The site on this limonene-1,2-epoxide hydrolase domain-containing protein from Pseudomonadota poses a problem of mixed chemistry. Aromatic and aliphatic side chains from its strands, helices and loops are interspersed with charged groups, and a binder has to cover the greasy surface without leaving buried polar atoms unpaired.

The target sequence is: MRHCRENVRKFHCDFGIGNKFTVDWTVVHIAGAGNVVLNERNDIFLHENGWRITLPVMVTVTVENGVITVWRDYFDPADFDRQLNQIGK

The binder is a 115-residue nanobody, which starts as: QLQLVESGGGLVQAGGSMRLSCAASRNIRYDIAGWHRQAPGKQRELVAKIFLKYPDYADSVKGRFTISRDNTKNTVYLQMNSLKVEDTAVYYCAAFSIFRGLSYWGQGTQVTVSS

Modelled complex:
């Protein structure tokens, strides 16, 4: 169900307590080092009430023999939690 | 890259209770986790989902079912109370990675409610 990634409609477009988000993954920088692709993203979560969360994320992806063998996401969970807590206020 | 394994299904009499568990192979704290069910001849339907501390339920199970999670065990639970014959289905654990845009599914566990 490919549509879920871009439009997340079957799983979390309608979060509990009536909250809804759209998600936009914006690549800031991308680089390669051998079989590793690194990227810096700003992930934007826009709540239906107009509240906007911007979350910096670093991602590494390792490719071996044409397949992804490692996928890592790095972000600050305290920053994410702080912004999420503000939506209910 | 994420494996989900359901447990806790089985046979139960109407009016009874049952708890399903879903063990994840990695931390799913920031995933949307949920339970879907599929009865014979019907389409799979959402039963409950949870993001962080925010659960949501299908109308048919509100007040009877409770979804919860224990992030220290990478486990999601569905407590099912006041079970009805209509709750008979295969129950699937699911998770959605908001950072990857990918959905992951367990293989399902049968719940059978007898009258």
């Amino acid at each position: 169900m490919r549509h879920c990634r871009e439009n997340v409609r079957k799983f979390h477009c309608d979060f509990g307590i009536g909250n809804k988000f759209t998600v936009d993954w914006t690549v800031v920088h991308i680089a390669g080092a051998g079989n590793v692709v690194l990227n810096e993203r700003n992930d934007i979560f826009l709540h239906e009430n107009g509240w906007r969360i911007t979350l910096p994320v670093m991602v590494t992806v390792t490719v071996e023999n044409g397949v992804i063998t490692v996928w890592r996401d790095y972000f600050d969970p305290a920053d994410f939690d702080r912004q999420l807590n503000q939506i209910g206020k | 890259q994420l494996q989900l394994v359901e447990s806790g299904g089985g046979l139960v009499q109407a009016g009874g209770s049952m708890r399903l568990s879903c063990a994840a192979s990695r931390n799913i704290r920031y995933d949307i986790a949920g339970w879907h069910r599929q009865a014979p001849g019907k389409q799979r339907e959402l039963v409950a989902k949870i993001f962080l501390k925010y659960p949501d339920y299908a109308d048919s199970v509100k007040g009877r079912f409770t979804i919860s999670r224990d992030n220290t065990k990478n486990t999601v639970y569905l407590q099912m109370n006041s079970l009805k014959v209509e709750d008979t289905a295969v129950y699937y654990c699911a998770a959605f990675s908001i950072f990857r845009g990918l959905s992951y599914w367990g293989q399902g566990t049968q719940v059978t409610v007898s009258s």

Every structure and binding outcome here comes from computation, and none from experiment. Residues are numbered sequentially along each chain, without an antibody numbering scheme. Each change is made in the binder, on the best design so far, which I call the current lead. At first that is the starting sequence.

With R to L at position 100, in CDR3, the binder is predicted to hold the target less tightly. The arginine forms a salt bridge with target D73, lies against target W71 and hydrogen bonds to its backbone. The variant has no reliable pose, but leucine can supply neither polar interaction, which probably explains the loss.

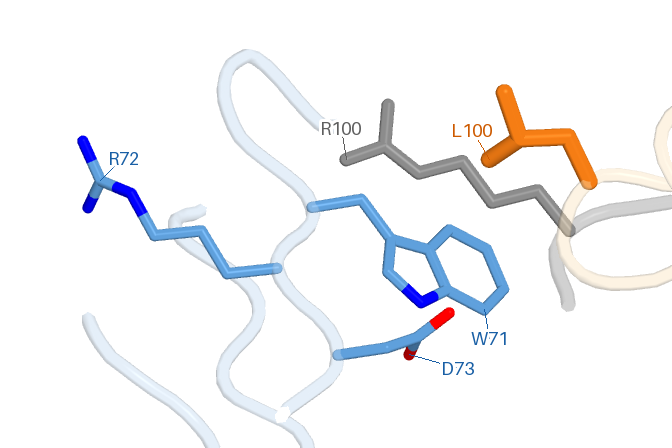
R to L at position 100 beside target W71, R72 and D73, with the old side chain gray, the new one orange and target residues blue. The close-ups each come from a single predicted structure, whose polar contacts are dashed; only those that persist from model to model count as bonds in the text.

Relative to the current lead, F to I at position 99 with R to V at position 100 makes the modelled interaction weaker. Binder F99 sits among target L55, V57, F75 and F80, its backbone hydrogen bonded to R41. The new residues cannot be placed with confidence, and losing either the ring or the neighbouring charge could be responsible.

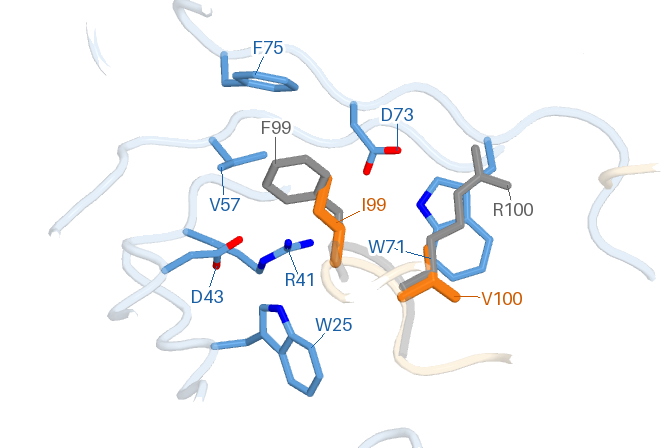
F to I at position 99 and R to V at position 100, laid onto the earlier pose near target R41, V57, W71, D73 and F75.

Y to W at position 30 with Y to N at position 54: predicted binding deteriorates. In CDR1, Y30 rests on target F75, P77 and F80 and hydrogen bonds to D81, while Y54 in CDR2 covers target G16 and I17. The variant's geometry is uncertain, and the two effects cannot be separated.

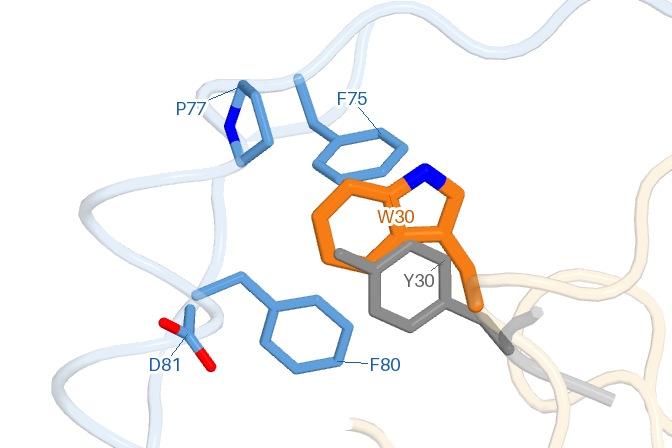
Y to W at position 30, with target F75, P77, F80 and D81.

In the design with Y to V at position 54 and F to W at position 99, computed recognition of the target is poorer. Valine offers less surface to target G16 and I17, and tryptophan may be too bulky for the hydrophobic cluster around binder F99. Without a dependable pose, both ideas remain conjecture.

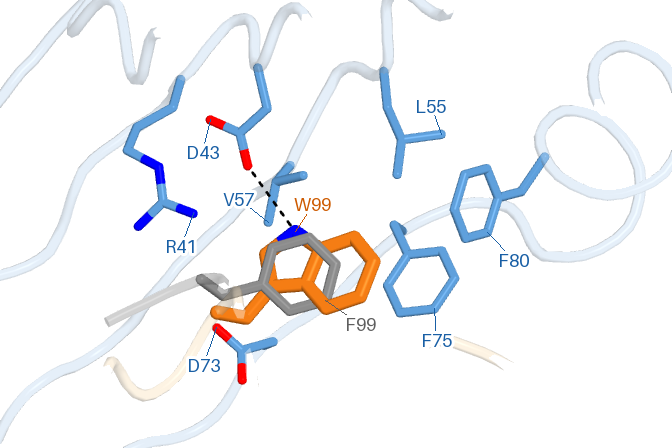
F to W at position 99, with target L55, V57, F75 and F80.

The interaction made with Y to I at position 30 is predicted to lose strength. Where the isoleucine settles is unclear, but it has no ring to lay against target F75, P77 and F80 and no hydroxyl for D81. Hydrophobicity alone seems insufficient here.

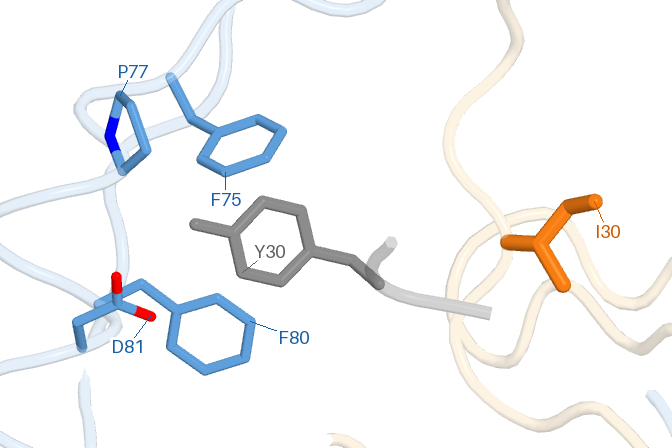
Y to I at position 30, laid onto the earlier pose beside target F75, P77, F80 and D81.

What G to D at position 101 does to modelled binding is weaken it. This CDR3 glycine only grazes target W25, and the aspartate variant finds no convincing placement. A carboxylate may be unwelcome beside that ring, or the loop may need glycine's flexibility. The starting design remains the lead.

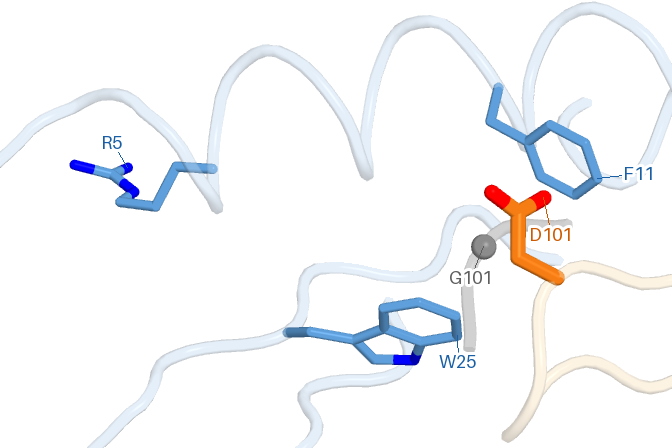
G to D at position 101, with target R5, F11 and W25.

With Y to F at position 54 and A to W at position 94, the binder is predicted to bind more tightly. A94, at the base of CDR3, has no lasting target contact, whereas tryptophan reaches target F15. The pose shifts, and residue 54 leaves target G16 and I17 to brush G88. Binder I32 now meets target F21 and framework L46 meets target F15 and I17, although binder K49 loses its hydrogen bond to the target D14 backbone. Better burial of the hydrophobic loop plausibly pays for that, but neither change is tested alone. Both are carried forward in the new lead.

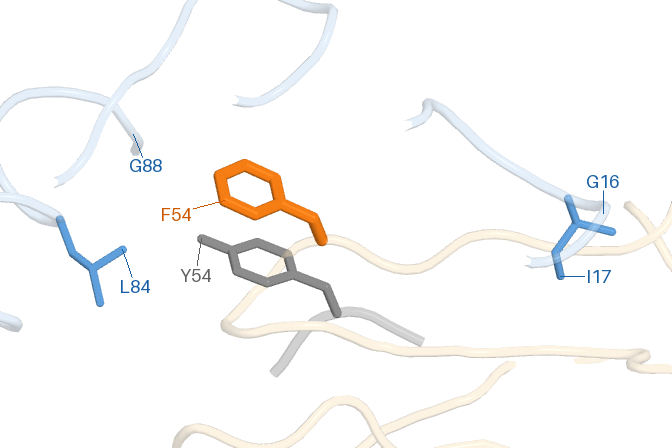
Y to F at position 54, with target G16, I17, L84 and G88.

Relative to this lead, D to S at position 56 makes the computed interaction weaker. The CDR2 aspartate lies against target I17 and G18. Serine may be too short to keep that contact, though the model is too uncertain to show it.

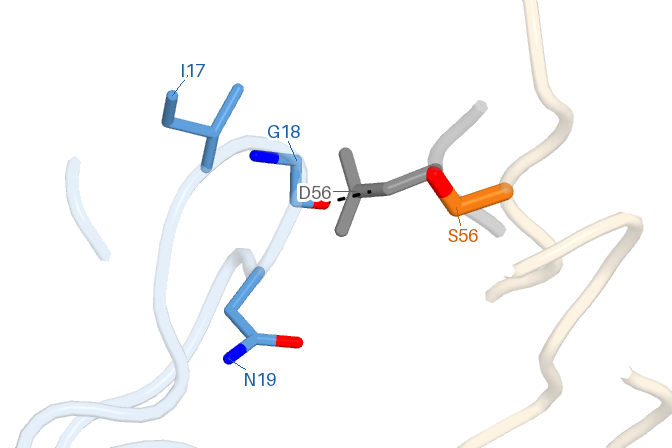
D to S at position 56, with target I17, G18 and N19.

R to Y at position 29: predicted binding falls below that of the current lead. This CDR1 arginine pairs with D81 on a target helix. No trustworthy pose emerges with tyrosine, and the missing salt bridge is the likely cost.

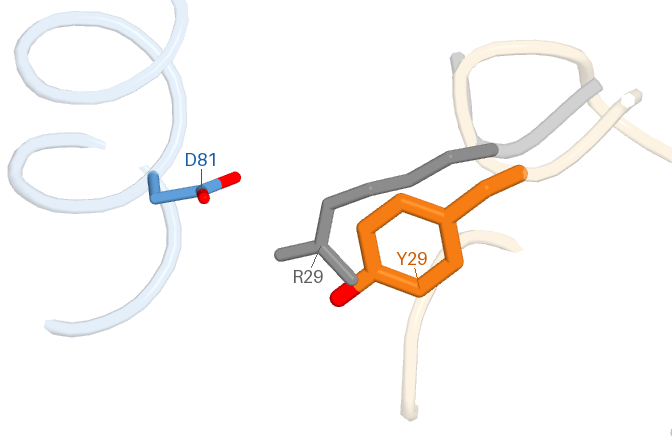
R to Y at position 29, with target D81.

In the design with F to Y at position 51, modelled recognition is poorer than in the current lead. The CDR2 phenylalanine leans on the target's own W51. The added hydroxyl might be costly to bury in an aromatic contact, but its location is unresolved.

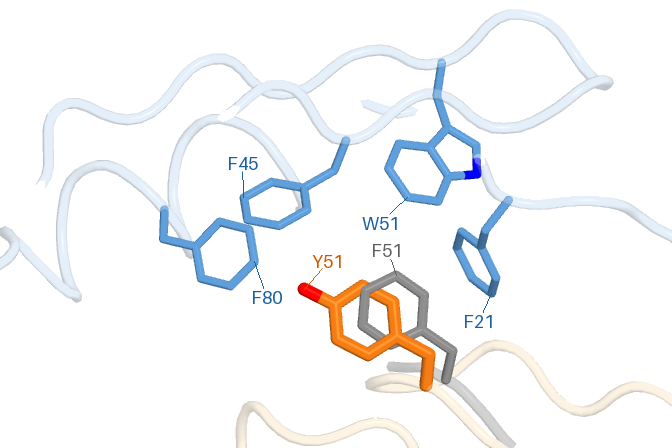
F to Y at binder position 51, with target F21, F45, W51 and F80.

The interaction made with Y to W at position 30 and K to S at position 53 loses a great deal of predicted strength. Binder K53 only skims target G88, whereas Y30 has its ring contacts and its hydrogen bond to target D81. Suspicion falls on the tryptophan, which now appears in two weaker designs, but neither isolates it or yields a reliable pose.

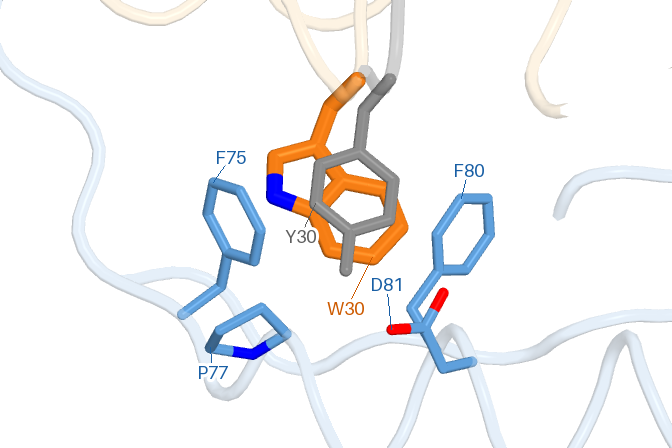
Y to W at position 30, beside target F75, P77, F80 and D81.

The effect of A to V at position 58 is to weaken computed binding. Either residue at this CDR2 position makes only glancing contact with target I17. Elsewhere, binder F51 gains target F21, but binder Y30 loses target P77 and binder F99 loses target F80, so the penalty may be indirect.

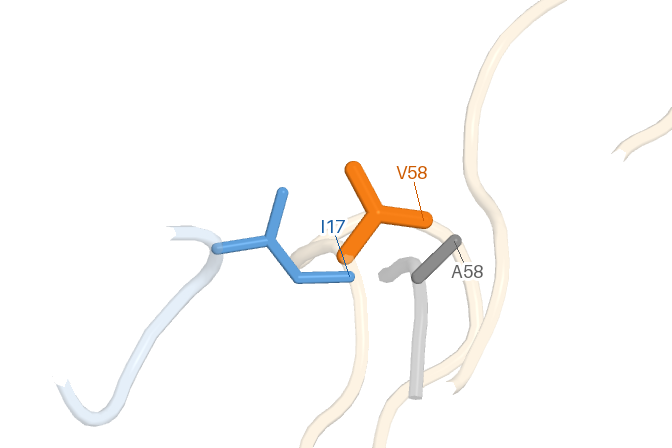
A to V at position 58, with target I17.

With R to Y at position 100, the binder is expected to bind far less tightly. Tyrosine could in principle stack on target W71, but it cannot form the salt bridge to D73, and the variant has no well-defined pose. Taken with the leucine result, this suggests that nonpolar contact cannot replace arginine's charge and reach.

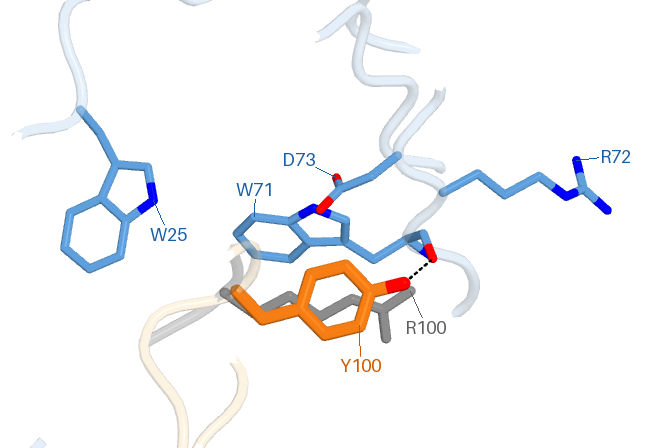
R to Y at position 100, with target W25, W71, R72 and D73.

Relative to the current lead, S to H at position 103 makes the predicted interaction neither stronger nor weaker. The CDR3 serine just reaches target M1, and histidine just reaches target F15. The position looks peripheral, and the lead keeps its serine.

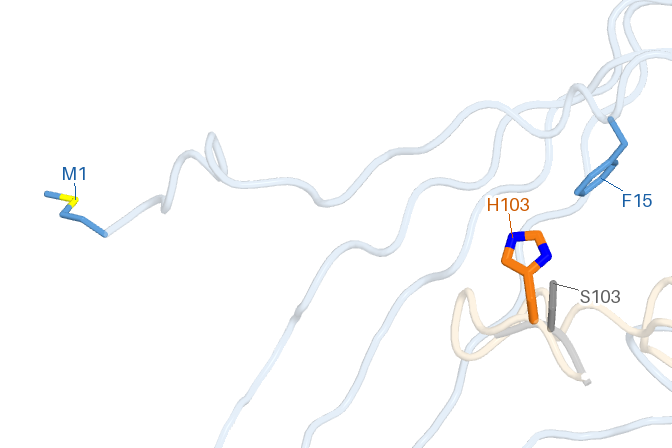
S to H at position 103, with target M1 and F15.

F to M at position 99: modelled binding deteriorates sharply. In the current lead, the ring is surrounded by target F45, L55, V57, F75 and F80. Methionine cannot be positioned with any certainty. It is hydrophobic too, but a thin, flexible chain presumably fills this space less well than a rigid phenyl ring.

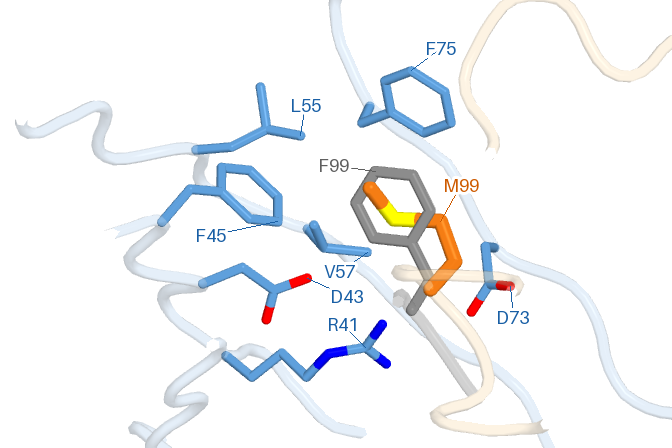
F to M at position 99, with target F45, L55, V57 and F75.

In the design with G to H at position 101, predicted recognition is poorer. Histidine settles against target F11 and W25, which glycine hardly reaches, and CDR2 gains contact with target F21, F80 and L84. However, binder Y30, D56 and I98 lose target P77, I17 and F21, respectively. Since aspartate also fares worse, a side chain here may disturb the wider fit.

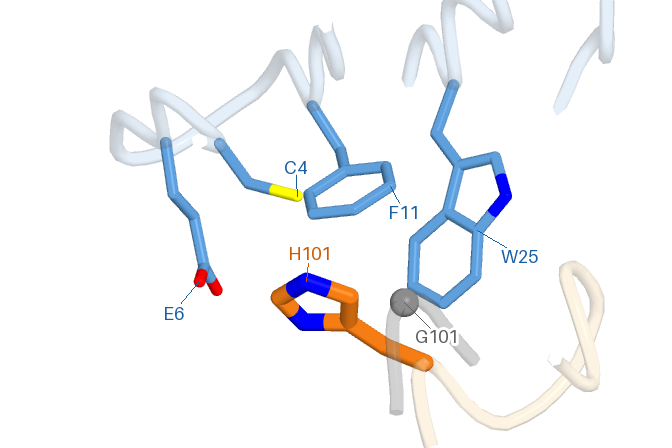
G to H at position 101, with target C4, E6, F11 and W25.

The interaction made with D to R at position 56 loses computed strength against the current lead. A long cation replaces the short acid beside target I17 and G18, and its placement is doubtful. Aspartate thus outranks both serine and arginine, though its contacts do not reveal whether size or charge matters.

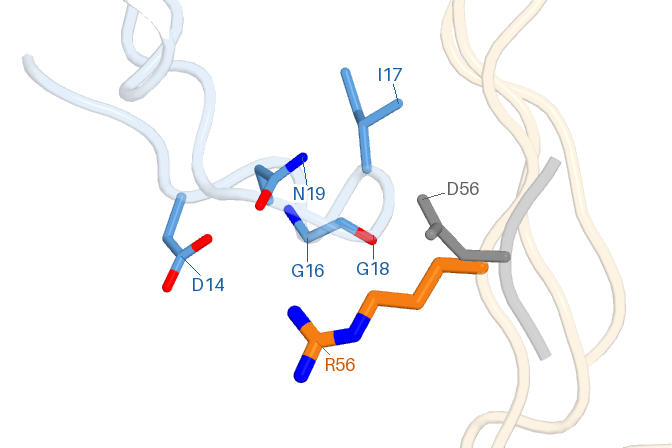
D to R at position 56, with target D14, I17, G18 and N19.

What I to P at position 98 does to predicted binding is strengthen it. Proline keeps this CDR3 position's backbone hydrogen bond to target W25 and its contact with F45, while giving up F21. Binder L52 also gains target F80. The contacts alone hardly explain the improvement, but proline may stiffen the loop in a shape that presents binder F99 and R100 well. This design becomes the lead.

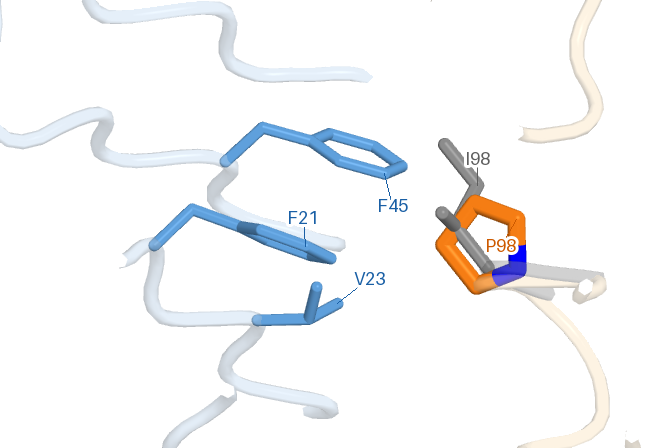
I to P at position 98, with target F21, V23 and F45.

With L to Y at position 52, the binder is predicted to grip the target more tightly. The CDR2 leucine makes only nonpolar contact, with target F80 and L84. Tyrosine lies along target D81, L84 and N85 and hydrogen bonds to D81 and N85, which seems to suit a helix face that is partly greasy and partly polar. Binder Y30 adds contact with target D81 and L84 and a hydrogen bond to the P77 backbone, while binder F54 loses target W51. The change is kept.

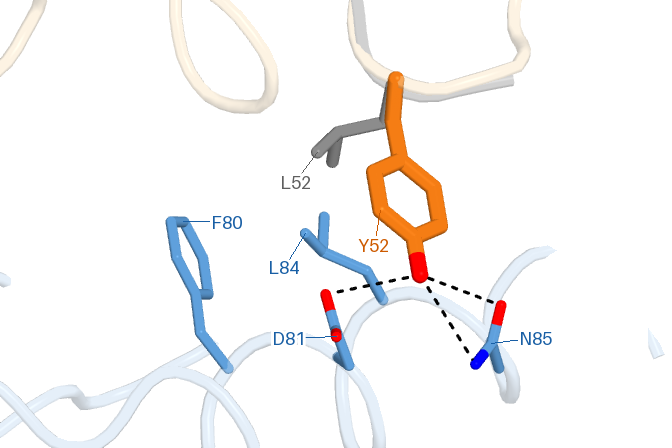
L to Y at position 52, with target F80, D81, L84 and N85.

That design is the best overall, combining L to Y at position 52, Y to F at position 54, A to W at position 94 and I to P at position 98. Its predicted binding is far better than the start's, and its modelled interface is moderately confident.

Its sequence is: QLQLVESGGGLVQAGGSMRLSCAASRNIRYDIAGWHRQAPGKQRELVAKIFYKFPDYADSVKGRFTISRDNTKNTVYLQMNSLKVEDTAVYYCWAFSPFRGLSYWGQGTQVTVSS

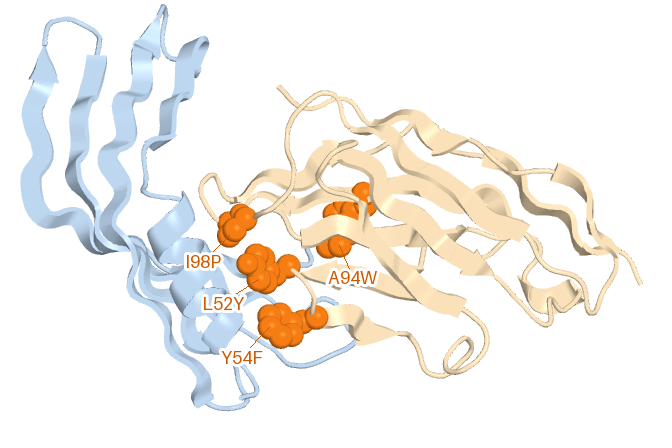
The whole final complex, with the target pale blue, the binder pale orange and the side chains that differ from the start as orange spheres.

The predictions favor a binder whose CDR3 puts a phenylalanine at position 99 among target F45, L55, V57, F75 and F80, with proline before it and an arginine after it to pair with target D73. Along the target helix bearing D81, they favor arginine at position 29 and tyrosines at positions 30 and 52, whose rings cover nonpolar surface while their hydroxyls can hydrogen bond. Near the target loop from F15 to G18, they favor aspartate at position 56 and tryptophan at position 94, the latter tested only alongside phenylalanine at position 54.

They disfavor removing either salt bridge, replacing the rings at positions 30 and 99 with nonaromatic chains, adding a hydroxyl at position 51, and enlarging the small residues at positions 58 and 101. In these models, extra hydrophobic contact appears most useful when it leaves the existing aromatic and charged anchors in place.